# Fitting a helical minibinder to a UXT homolog

A helical surface that mixes greasy side chains with charged and polar ones poses a chemical problem: a binder must displace water without leaving buried polar groups short of partners. The target here, the protein UXT homolog from Dictyosteliaceae, presents such a surface.

Target sequence: MVSHSHSHTHQNQKDIEKEKLLKERLDSIKYYETFINETLNVDLNKSIEDREKVLENLENYLELKSNIELLIENKMDSMKTMINLGSECYVKARVQDTSYIYVDIGLGIHVKYTLEEAIKFINEKETFLNKTVENQTKKINQIKTKIDLIQNGLKELKHLE

Starting minibinder, 73 residues: SSEELFIALVPLFLRLKEAAGGGSSIRAASRFRDSVRAVFDREIEDEDDEEEEEEIEEEKEEVMEAFEELAEQ

Here is the predicted structure of the unmutated complex.
């Protein structure tokens, strides 16, 4: 019985040290998971949110362009049918002259355009906004890939332990 | 971004290499290194700006040299 007591004490010491090593590994894994959740996922969500704002802006301009194209094609009577076509300029603007519209060009600045000038501006803005979305998508994909790299490394680390 | 990668990737490679201390940990560390290299190579290929492309190549070289140095220990 006394040798069993010494054997149990030695085994308990090994078990305590093994449990400490496992806890240290789990704490390290928690560190990387916290880094992912509190840094990379936050950056990802902000980048996605920023892109959503640009896409909404682009969609609004494209709706405005479509409405202007219909006005040009259909002449005078078309104005009454376009009152609620979703463009911010048409919803907020009191259009008194169908030859001109006010377009929000950014920063709260509105410019008075002819219909043809507005289409030209929108086409240029579309090109710029599409490039912006493309760059934002690249950044988003790079963040996702970095998250995947770290998650796959953590998965393998957990598997080895 | 280079700092974020270095802070996370290099220590994680070391932990993979040291885990268990056997062939499985060496293969896991090698797969991780290869995945990191592939990500750098894709970002370099996708970058249109020559100045930014060169910066990414320098980041890749720094991280990959750190991996090689740790692997020799």
């Amino acid at each position: 019985m006394v040798s069993h007591s010494h054997s149990h004490t030695h085994q308990n010491q090994k078990d305590i040290e093994k449990e400490k090593l496992l806890k240290e590994r789990l704490d390290s894994i928690k560190y990387y998971e916290t880094f992912i959740n509190e840094t990379l996922n936050v950056d990802l969500n902000k980048s996605i949110e920023d892109r959503e704002k640009v896409l909404e802006n682009l969609e609004n301009y494209l709706e405005l362009k479509s409405n202007i194209e219909l006005l040009i094609e259909n002449k005078m009577d078309s104005m009454k049918t376009m009152i609620n076509l979703g463009s911010e300029c048409y919803v907020k603007a009191r259009v008194q002259d169908t030859s001109y519209i006010y377009v929000d060009i950014g920063l709260g600045i509105h410019v008075k355009y002819t219909l043809e000038e507005a289409i030209k501006f929108i086409n240029e803005k579309e090109t710029f906004l599409n490039k912006t979305v493309e760059n934002q998508t690249k950044k988003i994909n790079q963040i996702k890939t970095k998250i995947d790299l770290i998650q796959n490394g953590l998965k393998e680390l957990k598997h080895l332990e | 971004s280079s700092e974020e990668l270095f802070i996370a990737l290099v220590p994680l490679f070391l932990r993979l290499k040291e885990a268990a201390g056997g062939g499985s940990s060496i293969r896991a560390a090698s797969r991780f290194r290869d995945s990191v290299r592939a990500v750098f190579d894709r970002e370099i290929e996708d970058e249109d700006d020559e100045e930014e492309e060169e910066e990414i190549e320098e980041e890749k070289e720094e991280v990959m040299e750190a991996f090689e140095e740790l692997a020799e220990q």

All structures and effects on binding come from computation, not measurement. Each mutant alters the binder and is compared with the working design, the best so far.

## Valine 39 to leucine

Q: Val39, on the binder's second helix, rests against target Thr145 and Leu149. What happens when it becomes leucine?

A: Predicted affinity is far lower, and valine stays. The model finds no reliable placement for this mutant, so contacts cannot explain the loss.

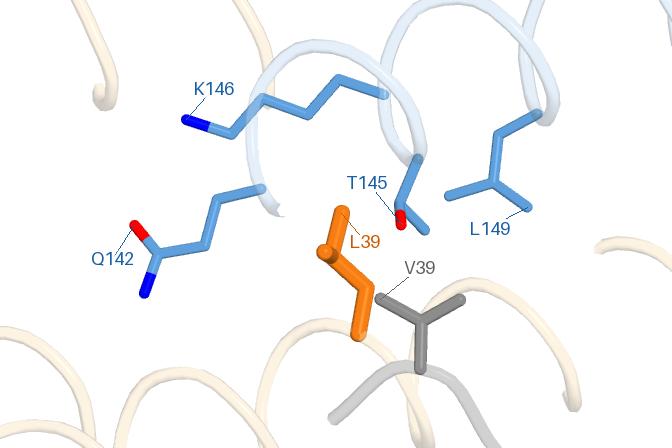
Valine 39 to leucine near target Thr145 and Leu149, with the old side chain gray, the new one orange and target residues blue. Here and below, any dashes link polar atoms that lie close in one sampled model; some don't hold up in repeat predictions, and the text doesn't count them.

## Leucine 5 to phenylalanine

Q: On the binder's first helix, Leu5 touches target Lys146. How does phenylalanine compare?

A: It makes a better predicted binder, which becomes the working design. The ring keeps Lys146 and adds target Phe35 and Ile150, probably covering more hydrophobic surface. Binder Phe6, Leu9 and Phe32 also gain contacts, while Ala8 and Leu12 lose some packing.

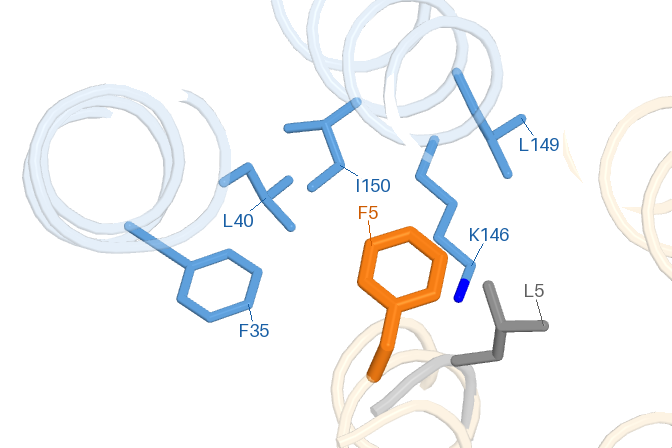
Leucine 5 to phenylalanine, with target Phe35, Lys146 and Ile150.

## Valine 39 to methionine

Q: In the working design, Val39 leans on target Thr145. What does methionine do here?

A: Predicted affinity hardly moves, so valine remains. Methionine reaches both Thr145 and Leu149, but binder Phe6 and Leu9 lose contacts. Its flexible, unbranched chain may adapt where leucine's cannot, though leucine was tried in an earlier design.

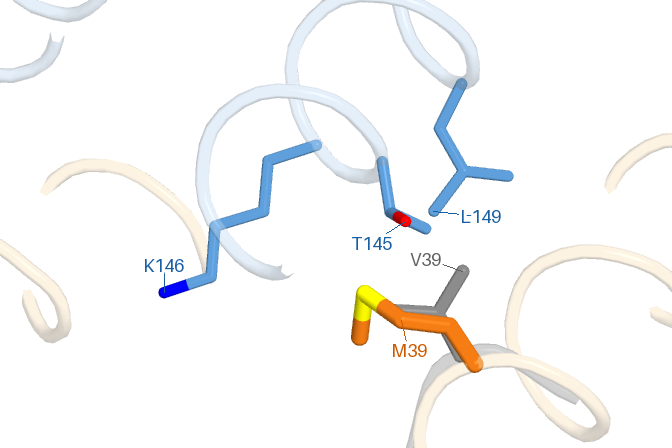
Valine 39 to methionine, beside target Thr145, Lys146 and Leu149.

## Alanine 8 to valine

Q: Binder Ala8, in the first helix, has a backbone hydrogen bond with target Tyr32. Does changing it to valine matter?

A: By the model, binding is about as likely as before, and alanine is kept. Valine preserves the bond and adds packing against Tyr32, apparently too little to count.

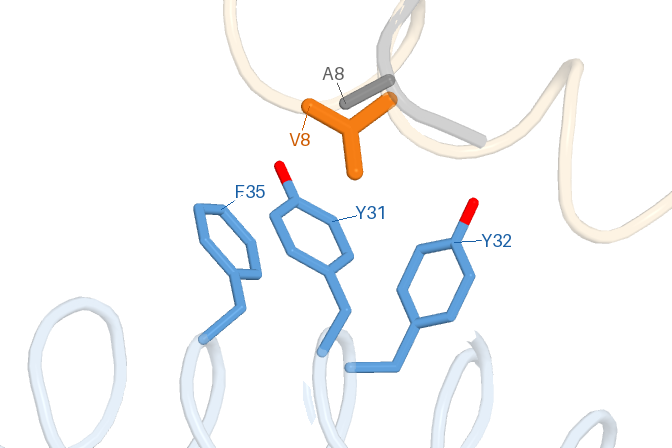
Alanine 8 to valine, with target Tyr31, Tyr32 and Phe35.

## Valine 36 to glycine

Q: Val36 in the binder's second helix meets target Leu149. What follows from glycine there?

A: The predicted loss is large, and no dependable bound structure emerges. Glycine removes the hydrophobic side chain and tends to loosen helices; either effect could be responsible.

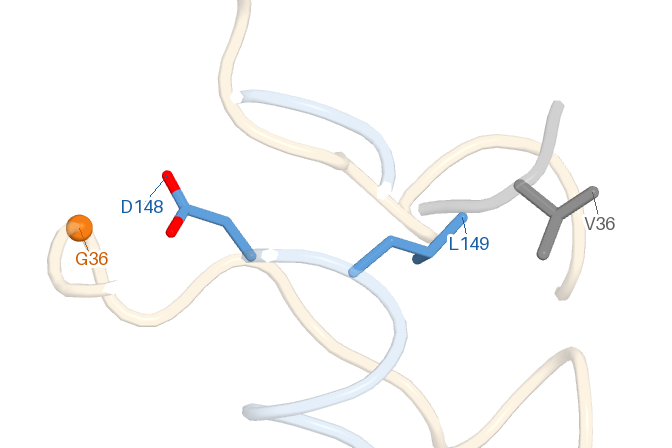
Valine 36 to glycine, overlaid on the working design's pose near target Asp148 and Leu149.

## Phenylalanine 32 to serine

Q: Binder Phe32, on the second helix, covers target Leu149 and Gly153. How does serine fare?

A: This mutant is far less likely to bind, by the model, and its placement is uncertain. Having no side chain, Gly153 probably leaves a hollow that a ring fills and small, polar serine cannot.

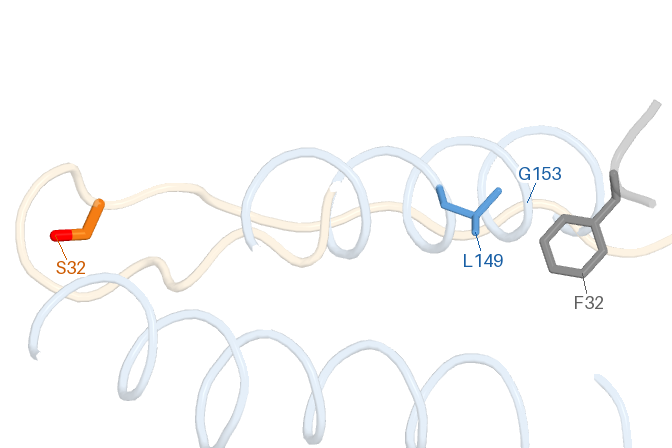
Phenylalanine 32 to serine, overlaid on the working design's pose near target Leu149 and Gly153.

## Alanine 19 to leucine

Q: Ala19 sits in a binder loop against target Leu160. What is the effect of leucine?

A: It gives a much poorer predicted binder. Leucine still touches Leu160, so the contacts leave this unexplained; perhaps its bulk strains the loop.

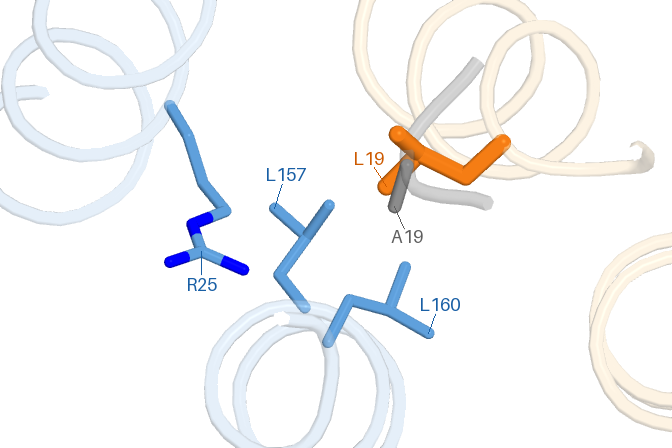
Alanine 19 to leucine, with target Arg25, Leu157 and Leu160.

## Phenylalanine 5 to tyrosine

Q: Binder Phe5 lies among target Phe35, Lys146 and Ile150. What does tyrosine's added hydroxyl do?

A: Predicted affinity is lower, so phenylalanine stays. Tyrosine keeps Phe35 and Lys146, reaches target Leu40 and hydrogen-bonds to target Asp43, but leaves Ile150. The new bond may not repay that lost packing and the cost of stripping water from the hydroxyl.

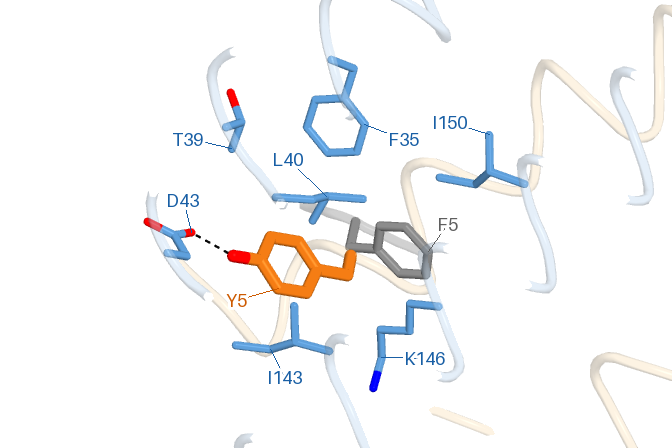
Phenylalanine 5 to tyrosine, among target Phe35, Leu40, Asp43, Lys146 and Ile150.

## Leucine 16 to isoleucine

Q: Leu16, on the binder's first helix, contacts target Glu156 and Leu157. How does its isomer isoleucine compare?

A: The prediction is essentially level, and leucine is retained. Isoleucine keeps Glu156 and exchanges Leu157 for target Gly153, seemingly an even trade alongside contacts gained nearby.

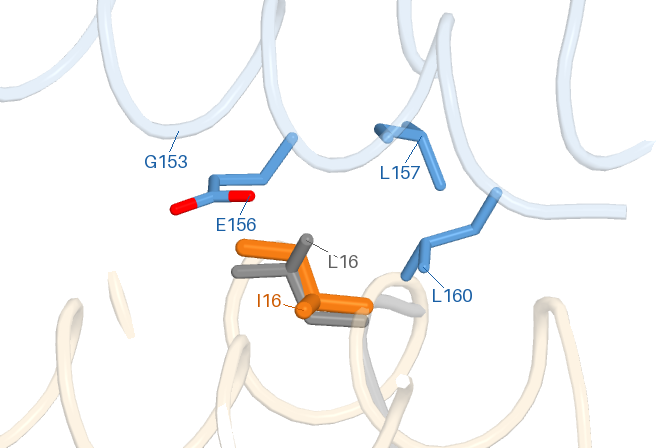
Leucine 16 to isoleucine, beside target Gly153, Glu156 and Leu157.

## Leucine 9 to alanine

Q: From the first helix, binder Leu9 presses on target Leu149 and Ile150. What if it becomes alanine?

A: The result is a predicted loss. Alanine makes no lasting contact with the target, presumably because a methyl group cannot reach this hydrophobic patch.

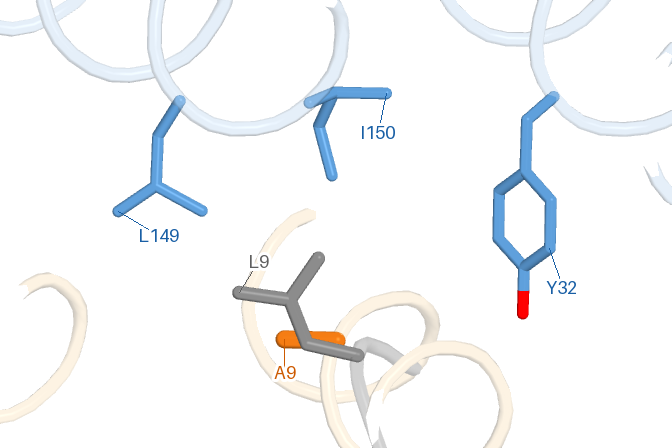
Leucine 9 to alanine, with target Tyr32, Leu149 and Ile150.

## Phenylalanine 6 to aspartate

Q: Binder Phe6, also in the first helix, lies against target Lys146. How does negatively charged aspartate do?

A: By the model, the mutant is less likely to bind. Aspartate forms no steady contact, even with the lysine, and binder Leu9 loses target Ile150. A charge here may unsettle the helix or its packing.

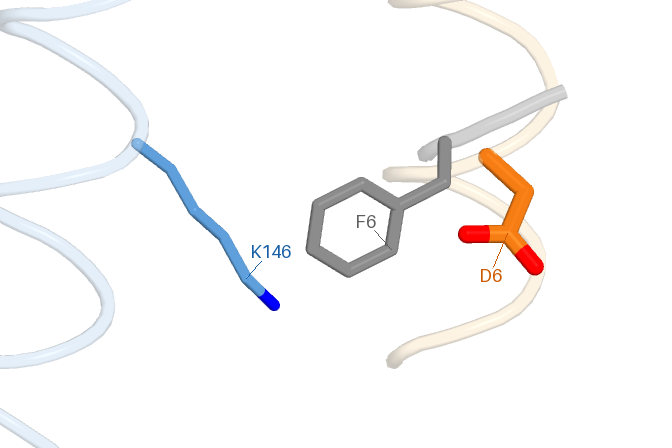
Phenylalanine 6 to aspartate, near target Lys146.

## Glutamate 43 to phenylalanine

Q: Glu43, on the binder's second helix, touches target Gln142 and forms a salt bridge with target Lys146. What comes of phenylalanine here?

A: The mutation brings a predicted gain and joins Phe5 in the working design. The ring lies across target Gln142, Thr145 and Lys146, while binder Phe6 parts from that lysine. Covering the carbon portions of these polar residues is plausibly worth more than the salt bridge.

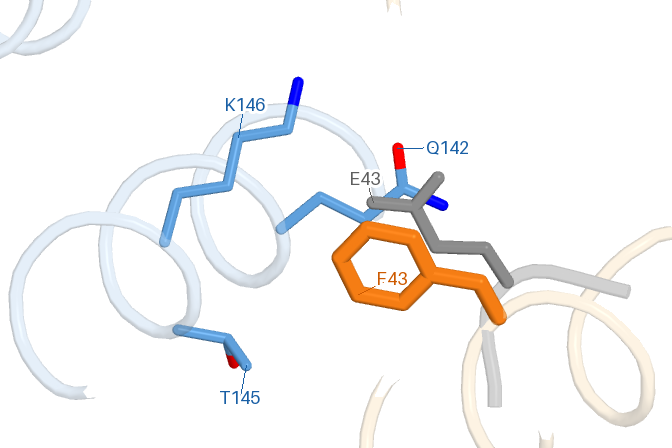
Glutamate 43 to phenylalanine, with target Gln142, Thr145 and Lys146.

## Leucine 9 to tryptophan

Q: Binder Leu9 still meets target Leu149 and Ile150. What happens with tryptophan?

A: Predicted affinity is much lower. Tryptophan keeps both partners and adds target Lys146, but binder Phe5 loses target Phe35 and Ile150. The bulky indole probably crowds its neighbor out of position.

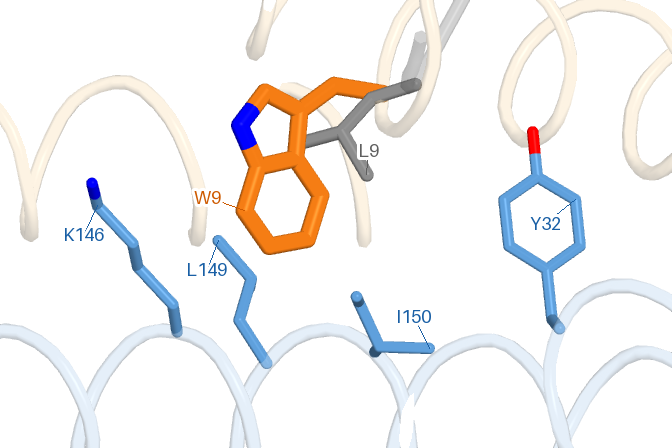
Leucine 9 to tryptophan, among target Tyr32, Lys146, Leu149 and Ile150.

## Phenylalanine 43 to tyrosine

Q: Binder Phe43 spans target Gln142, Thr145 and Lys146. How does tyrosine fare in its place?

A: The mutant is a poorer predicted binder. Tyrosine touches only Gln142, hydrogen-bonding to its backbone, and binder Leu9 and Phe32 lose target Leu149. Satisfying the hydroxyl may shift the ring and the surrounding interface.

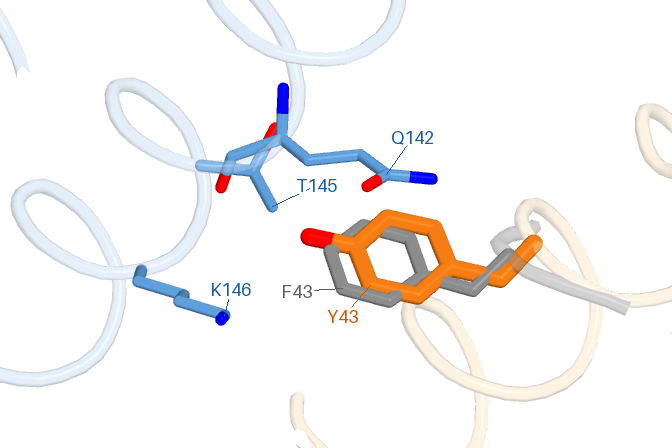
Phenylalanine 43 to tyrosine, beside target Gln142, Thr145 and Lys146.

## Glutamate 18 to glutamine

Q: Binder Glu18, in the first helix, sits near another negative charge, target Glu24. What does neutral glutamine change?

A: Predicted affinity is about the same, and glutamate stays. Glutamine has no stable target contact. The repulsion it removes is probably weak and screened by water.

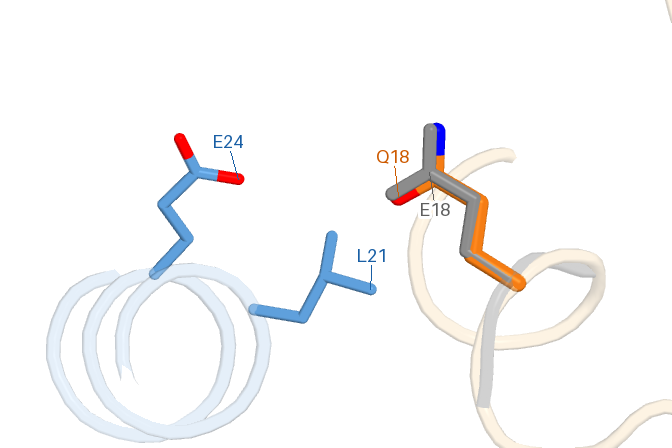
Glutamate 18 to glutamine, near target Leu21 and Glu24.

## Proline 11 to serine

Q: Pro11, within the binder's first helix, just grazes target Tyr32. What is the effect of serine?

A: There is no clear predicted gain or loss, so proline remains. Serine forms backbone and side-chain hydrogen bonds with Tyr32, but binder Ala8 loses its own and nearby packing rearranges. These changes may cancel.

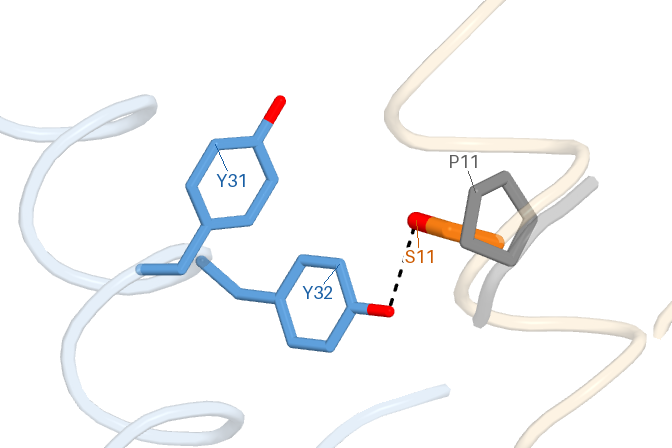
Proline 11 to serine, with target Tyr31 and Tyr32.

## Phenylalanine 43 to methionine

Q: With binder Phe43 resting on target Gln142, Thr145 and Lys146, what follows from methionine there?

A: Binding is less likely, by the model, and phenylalanine is kept. Methionine only brushes Gln142, and binder Leu9 and Phe32 lose target Leu149. The position seems to need a broad, flat face as well as hydrophobicity.

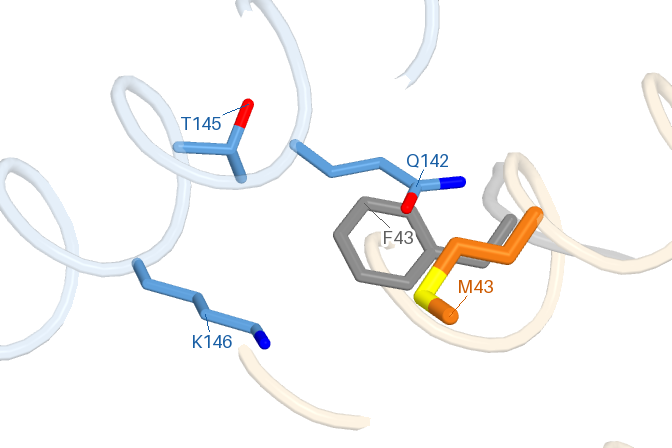
Phenylalanine 43 to methionine, near target Gln142, Thr145 and Lys146.

## What this target wants

The best design carries leucine 5 to phenylalanine and glutamate 43 to phenylalanine. It is a far better predicted binder than the start, with a confidently modelled interface.

Final sequence: SSEEFFIALVPLFLRLKEAAGGGSSIRAASRFRDSVRAVFDRFIEDEDDEEEEEEIEEEKEEVMEAFEELAEQ

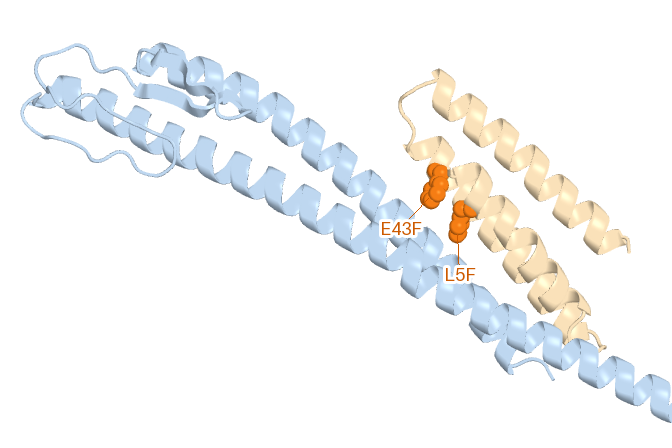
The final complex, with the target pale blue, the binder pale orange and side chains that differ from the start as orange spheres.

The predictions favor a hydrophobic face built from both binder helices. Phenylalanine at 5 links target Phe35, Lys146 and Ile150, and phenylalanine at 43 covers target Gln142, Thr145 and Lys146. Around target Leu149, the favored binder residues are a medium-sized leucine at 9, an aromatic ring at 32 and compact valines at 36 and 39, with methionine tolerated at 39. Binder Leu12 and Leu16 extend this face, and salt bridges join binder Arg15, Arg31 and Asp48 to target Glu24, Glu156 and Lys138, respectively, though no mutant tests those bridges.

The predictions argue against shrinking binder positions 9, 32 or 36, against tryptophan at 9, leucine at 19 or 39 and aspartate at 6, and against adding a hydroxyl to the rings at 5 or 43. Among these mutants, well-fitted nonpolar packing raises predicted affinity, whereas new hydrogen bonds do not.